Side-chain replacements in a minibinder against a Streptomyces amino acid decarboxylase

The target was an amino acid decarboxylase from Streptomyces, possibly a single domain of the enzyme, and the binder was an 83-residue miniprotein.

Target sequence: MLPREAFFAAVERVPAERAAGRISAEMISPCPPGVPVVAPGEVITEEVLDYLRSGVEHGVLIPDAADPSVRTLRVVARD

Starting binder sequence: SDEYVDVEFDIKVDEKYLKKTRKKFKKLKRKMKNLFKNQAKGLDVELKGDHIKIKVPIEEKYLKALLKKLYILILIFGPPDSQ

In silico complex, binder last:
């Protein structure tokens, strides 16, 4: 899905444990270094989710995430 | 002691998405300020007409992260082709 299509699409907030395989509607950039690990339009993978979970557990900031705890993620709605 | 680079960037917003971009701009601006608050001296993000203007003095060690984020912003807001 194109980044612009996902960014402007209808959005659904889902628990992280149900986010794998969904299309991200948000940019998520753990800081440091602030490099995006997922962008709007990308398919969320278990690898990304494990990385984010580990980061939060070790005090990494995710200021651009809608839920900085990453317990939920904003994804493109299925409808 | 940290080196800062002044980055100025300008994205012409695709006309098709301009109204939606105006609606989301306040949230976008807040997200960008939060992301770089520990890496930059400040952030100036404005929507002037159909242009998103970004000025940020950022620590050189974070320049790569900024450029990757700016590239994604171009993909979201910019024209779909370069013709």

The site on the target combined a helical patch (P3, R4, F7 and F8) with proline-rich loops that included M27, S29, C31 through P36, A39, P63 and D64. In the starting binder, D14 formed a salt bridge with target R4, while Y17, K20, K24 and L75 through G78 also met the helical patch. Binder L35 and Q39 in helix 1, and A65, K68, K69 and I72 in helix 2, lay against the loops. Every structure and outcome described here was computed, and none was measured.

(1) Y17L/Y62V/A65E lowered predicted affinity relative to the starting binder. Loop residue Y17 had packed against target R4 and F8. In helix 2, Y62 had grazed target P33, and A65 had rested on target G34 and V35. The variant could not be placed reliably, so its contacts were unknown. Losing aromatic surface or pushing a carboxylate against a nonpolar loop could each have been costly, but the effects were not separable. The starting binder was kept.

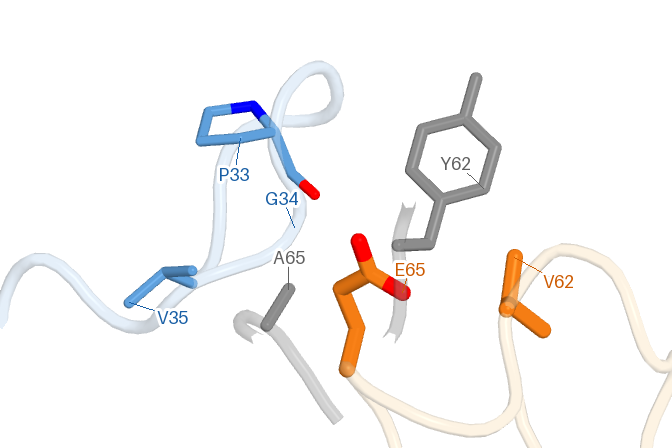
Binder replacements A65E and Y62V near target P33, G34 and V35, with old side chains in gray, new ones in orange and target residues in blue. Throughout, dashed lines are the polar contacts of just the one model drawn; the text goes by what most predictions agree on, which may be fewer bonds.

(2) With K27D/K68I/K69R, computed binding went up, and this became the best design so far. Binder position 27, in helix 1, had no stable target contact as either residue. In helix 2, K68 had packed on target V35, whereas I68 packed on P36, a suitable partner for a branched hydrocarbon. R69 preserved the lysine's packing on target M27, hydrogen bond to S29 and salt bridge with D64. Elsewhere, binder K31 gained packing on target D64, and binder L35 took over from Q39 against target C31. Binder K24 lost its hydrogen bond to the target F7 backbone and approached the like-charged R74. The gain could not be assigned to any one replacement.

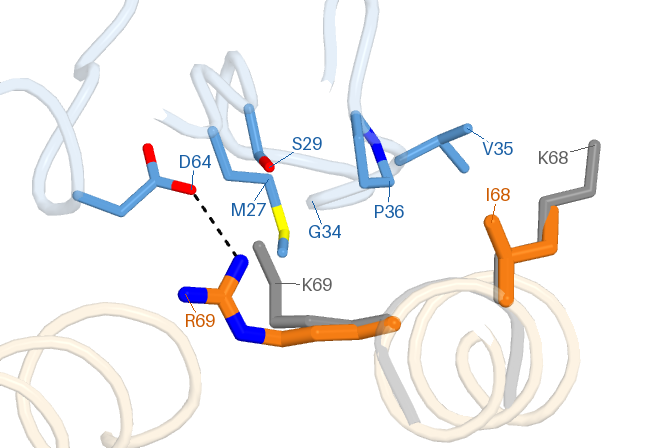
Binder K69R and K68I with target M27, S29, G34, V35, P36 and D64.

(3) K20L left predicted affinity about the same and was not retained. Both side chains at this helix 1 position packed on target F8, suggesting that the ring needed only an aliphatic neighbor, which the stem of lysine already supplied. Binder I68 lost its contact with target P36.

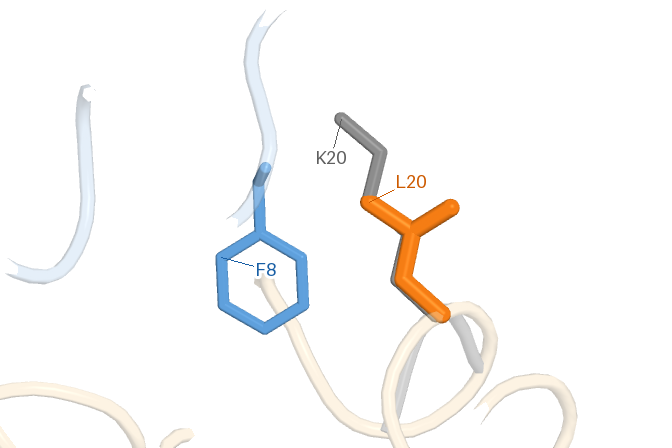
Binder K20L beside target F8.

(4) Predicted affinity rose with L43V, which was carried forward. Neither leucine nor valine at this binder loop position touched the target consistently, and the only change noted was that binder I68 no longer packed on target P36. The contacts did not explain the gain; an indirect effect on the binder's own fold was possible.

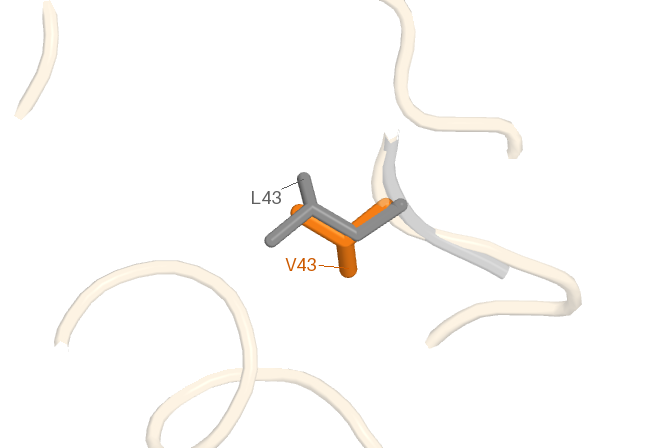
Binder L43V, with no target residue close enough to be drawn.

(5) L18K/K20L/K31S, all in helix 1, brought computed binding down and was discarded. Binder position 18 stayed off the interface, and L20 packed on target F8 as before. K31 had lain against target D64, which the shorter serine scarcely reached. Binder K24 regained its hydrogen bond to the target F7 backbone, and binder N34 packed on target P63. Removing a long, positive side chain from beside an aspartate was a plausible cause, although it was not isolated.

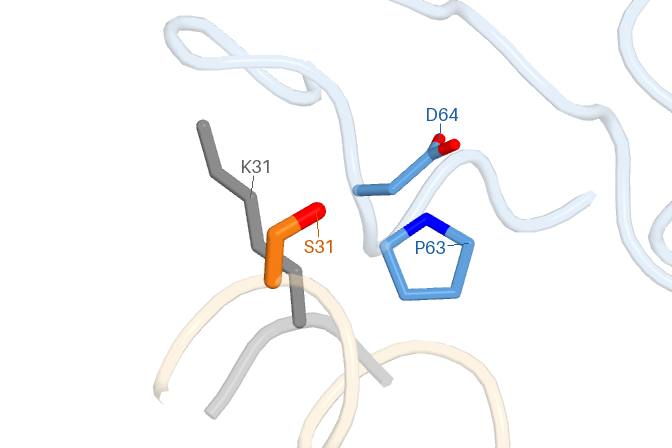
Binder K31S near target P63 and D64.

(6) Q39M caused a large fall in predicted affinity and was not kept. In the best design so far, this helix 1 glutamine only brushed target C31 and P32. With methionine, no dependable binding arrangement emerged. So light a contact did not account for the size of the loss, and its cause remained uncertain.

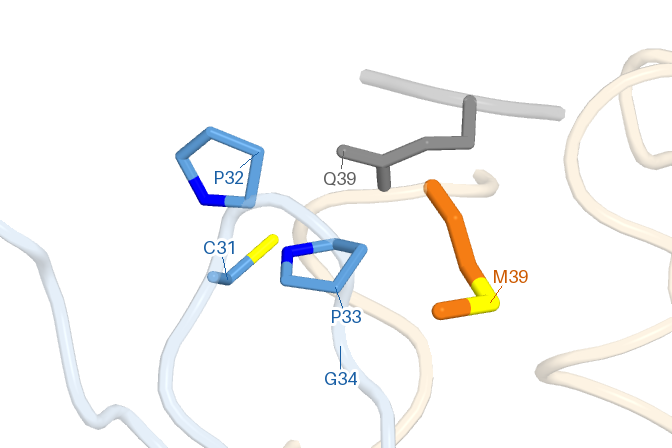
Binder Q39M alongside target C31, P32, P33 and G34.

(7) Computed binding went down with L28F/K31S/Q39M, and these helix 1 replacements were dropped. Binder position 28 made no lasting target contact before or after. S31 traded the lysine's packing on target D64 for a hydrogen bond to its backbone. M39 packed on target C31, so methionine could be accommodated in this combination. Binder N34 and L35 gained packing on target P63 and D64, respectively, while binder Y62 lost target P33. The new contacts apparently did not make up for those given up.

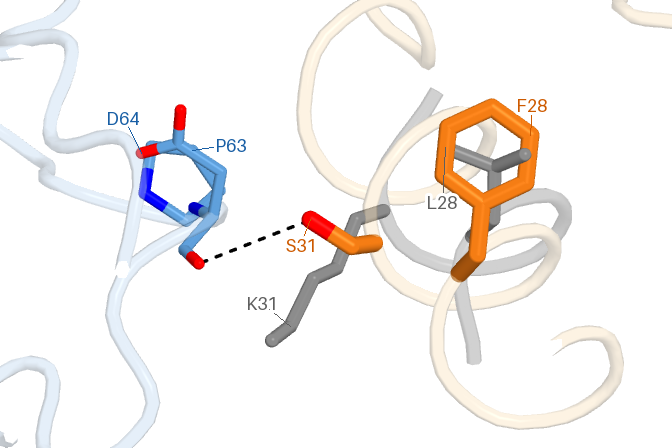
Binder K31S and L28F, shown with target P63 and D64.

(8) A65L sharply reduced predicted affinity and was set aside. The helix 2 alanine had packed on target G34 and V35, but leucine contacted only V35. Binder L35, Y62 and I68 lost their packing on target S29, P33 and V35, respectively, although binder K31 gained a hydrogen bond to the target D64 backbone. Because glycine has no side chain, a helix can approach it closely, and the larger leucine probably wedged the surfaces apart. The result with glutamate in design 1 was consistent with limited room here.

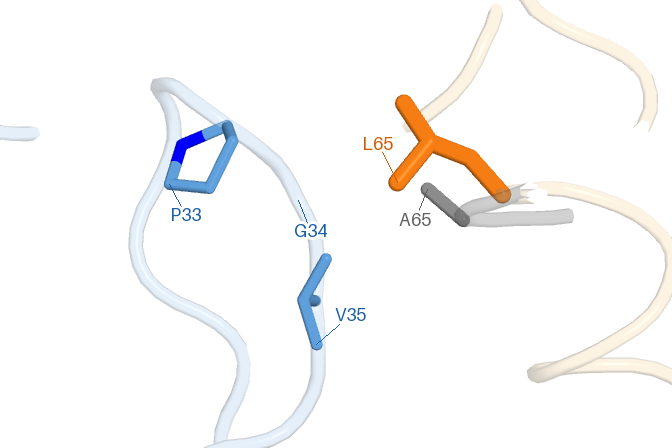
Binder A65L facing target P33, G34 and V35.

(9) E15K/K20L/L75K made no appreciable difference to computed binding and was not adopted. The charge reversal at binder loop position 15 involved no persistent target contact, and L20 again lay on target F8. Near the end of helix 2, K75 kept both the leucine's packing on target P3 and its backbone hydrogen bond to target R4. A flexible aliphatic stem seemed able to stand in for leucine, and the backbone bond required no particular side chain.

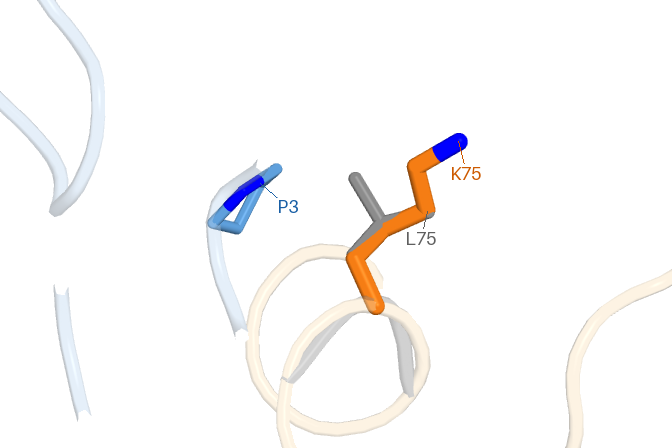
Binder L75K next to target P3.

(10) With L18K alone, predicted affinity held steady, and the best design so far was unchanged. Neither side chain at this helix 1 position engaged the target stably. Since K20L had also been neutral alone, albeit in an earlier background, K31S became the likeliest source of the loss in design 5.

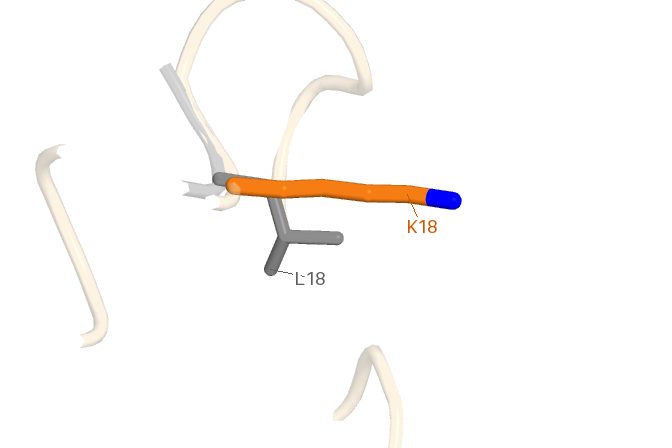
Binder L18K, with no target residue near enough to be shown.

(11) Computed binding went down steeply with Y62N, which was not carried forward. The helix 2 tyrosine had packed on target P33, whereas asparagine made no sustained contact. Binder L35 also lost target S29 and C31, and binder A65 lost target G34. Aromatic rings pack well against proline, and this one probably helped seat the neighboring residues on the loop. Valine, part of the unfavorable design 1, likewise lacked a ring.

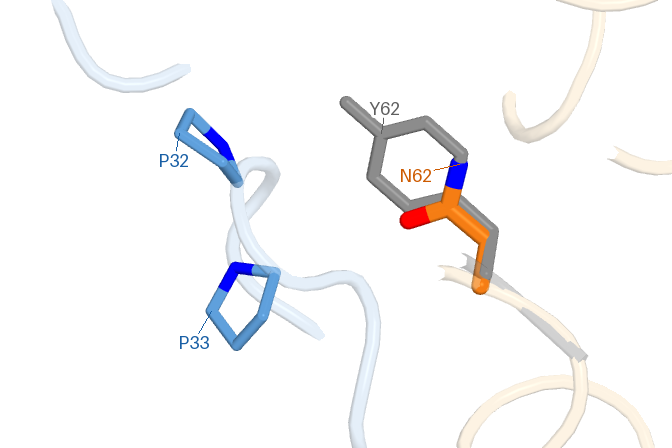
Binder Y62N near target P32 and P33.

(12) I72Y gave essentially unchanged predicted affinity, so isoleucine stayed. Both residues at this helix 2 position packed on target M27, P36 and A39, and tyrosine added a hydrogen bond to target E42. The patch evidently had room for a ring. The extra bond may have brought little because it replaced bonds that both groups could make with water.

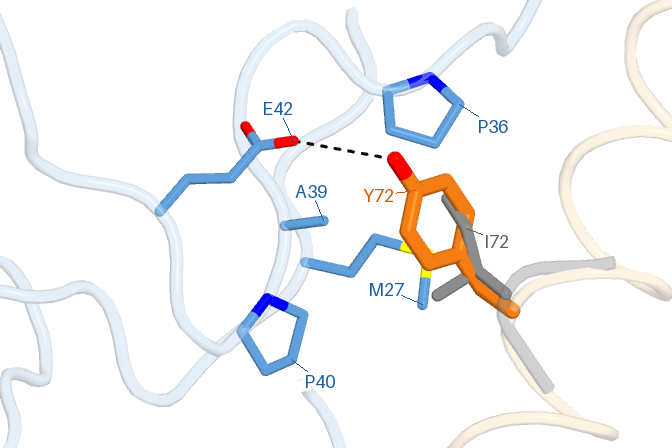
Binder I72Y with target M27, P36, A39, P40 and E42.

(13) Predicted affinity fell with K20L/K31S/N38R, and these helix 1 replacements were not retained. L20 kept the packing on target F8, and R38 made only glancing contact with target L61, where asparagine had had no stable partner. S31 again largely gave up the lysine's contact with target D64. Every design containing K31S had now lost computed binding, which implicated that replacement, though it was never tested alone.

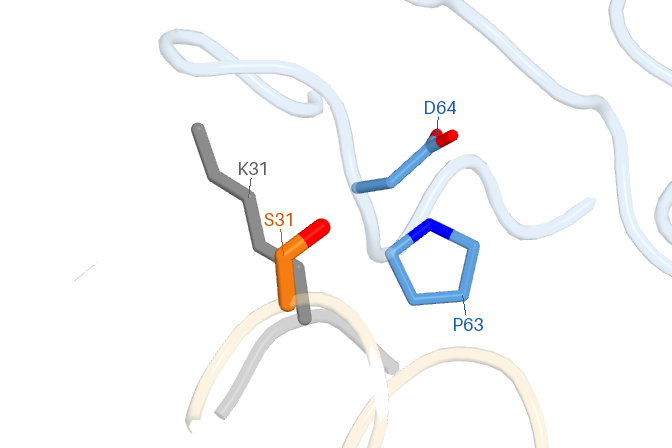
Binder K31S beside target P63 and D64.

(14) G78A raised computed binding and gave a new best design so far. In the loop following helix 2, both glycine and alanine made a backbone hydrogen bond to target R4, so the contacts offered no direct explanation. Alanine restricts backbone motion more than glycine does and may have helped hold the loop in position for that bond.

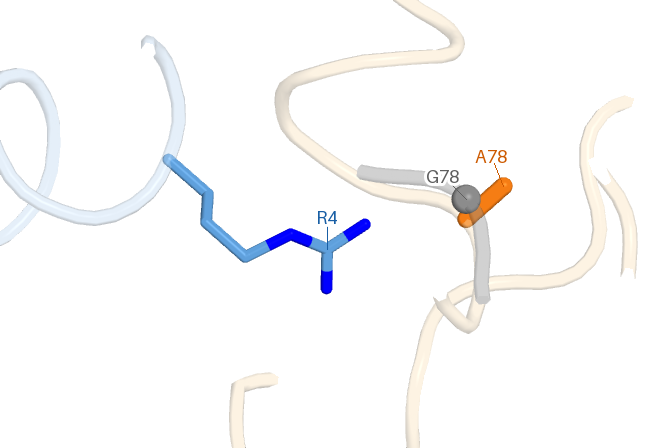
Binder G78A next to target R4.

(15) L75W led to a large drop in predicted affinity and was rejected. The helix 2 leucine had packed on target P3, but the tryptophan variant could not be positioned with confidence. Given that lysine had been tolerated in design 9, the bulk and rigidity of the indole seemed the likeliest problem, though no clash was established.

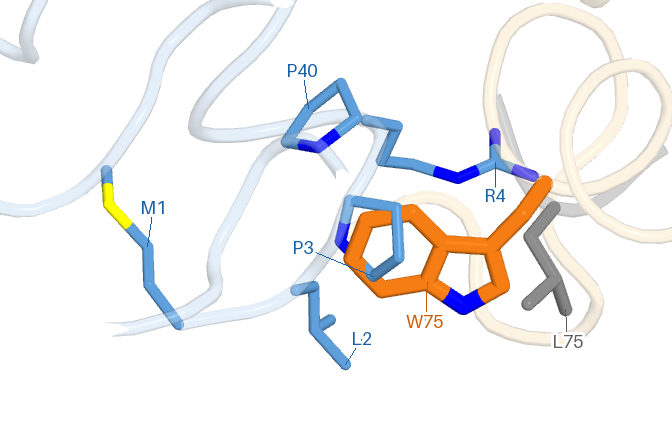
Binder L75W, laid onto the earlier design's pose, with target M1, L2, P3, R4 and P40.

(16) With K20H/K24M/I76F, computed binding went far down, and none of the replacements was kept. In helix 1, K20 had packed on target F8, and K24 on F7 and F8 despite the nearby positive charge of target R74. In helix 2, I76 had contacted target P3, F7 and F8. The variant yielded no trustworthy model of the complex. Changing these neighbors of F8 together may have spoiled the fit around the aromatic patch, but no single replacement could be blamed.

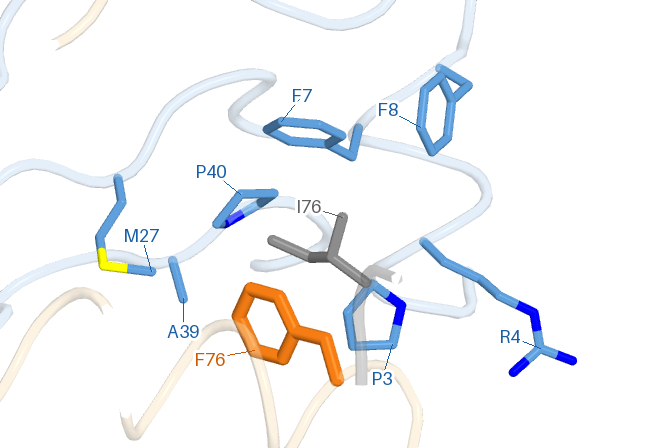
Binder I76F among target P3, R4, F7, F8, M27, A39 and P40.

The best design overall was design 14, which carried K27D/L43V/K68I/K69R/G78A. Its predicted affinity was far above that of the starting binder, and its interface was modelled with confidence.

Final binder sequence: SDEYVDVEFDIKVDEKYLKKTRKKFKDLKRKMKNLFKNQAKGVDVELKGDHIKIKVPIEEKYLKALLIRLYILILIFAPPDSQ

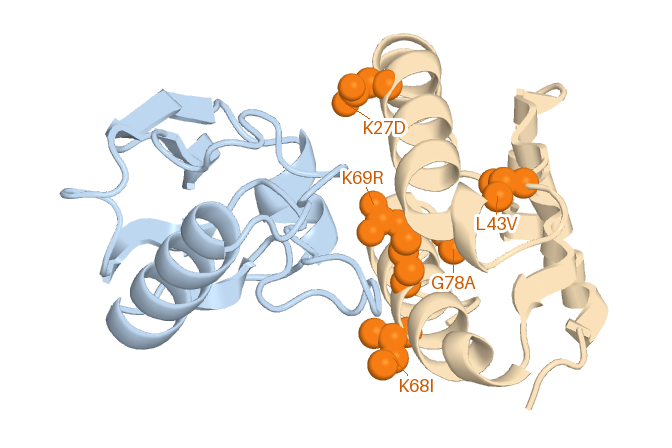
The whole final complex, with the target in pale blue, the binder in pale orange and side chains that differ from the start as orange spheres.

At the target's helical patch, the predictions favored a binder that covered P3, F7 and F8 with aliphatic and aromatic surface, supplied by Y17, K20, K24, L75, I76 and F77. Target R4 was held by a salt bridge from binder D14, a backbone hydrogen bond from A78 and packing from Y17 and P80. Alanine was preferred to glycine at binder position 78, as was valine to leucine at position 43, away from the interface.

Along the target's loops, the predictions favored an aromatic ring at binder position 62 against P33, a small residue at 65 against G34 and V35, and hydrophobic packing from L35, I68 and either isoleucine or tyrosine at 72. Long, positive side chains at binder positions 31 and 69 appeared to suit target D64, with R69 also hydrogen bonding to target S29. The predictions argued against added bulk at binder position 65, tryptophan at 75, loss of the ring at 62, methionine at 39 and, less directly, serine at 31 or replacing residues 20, 24 and 76 together.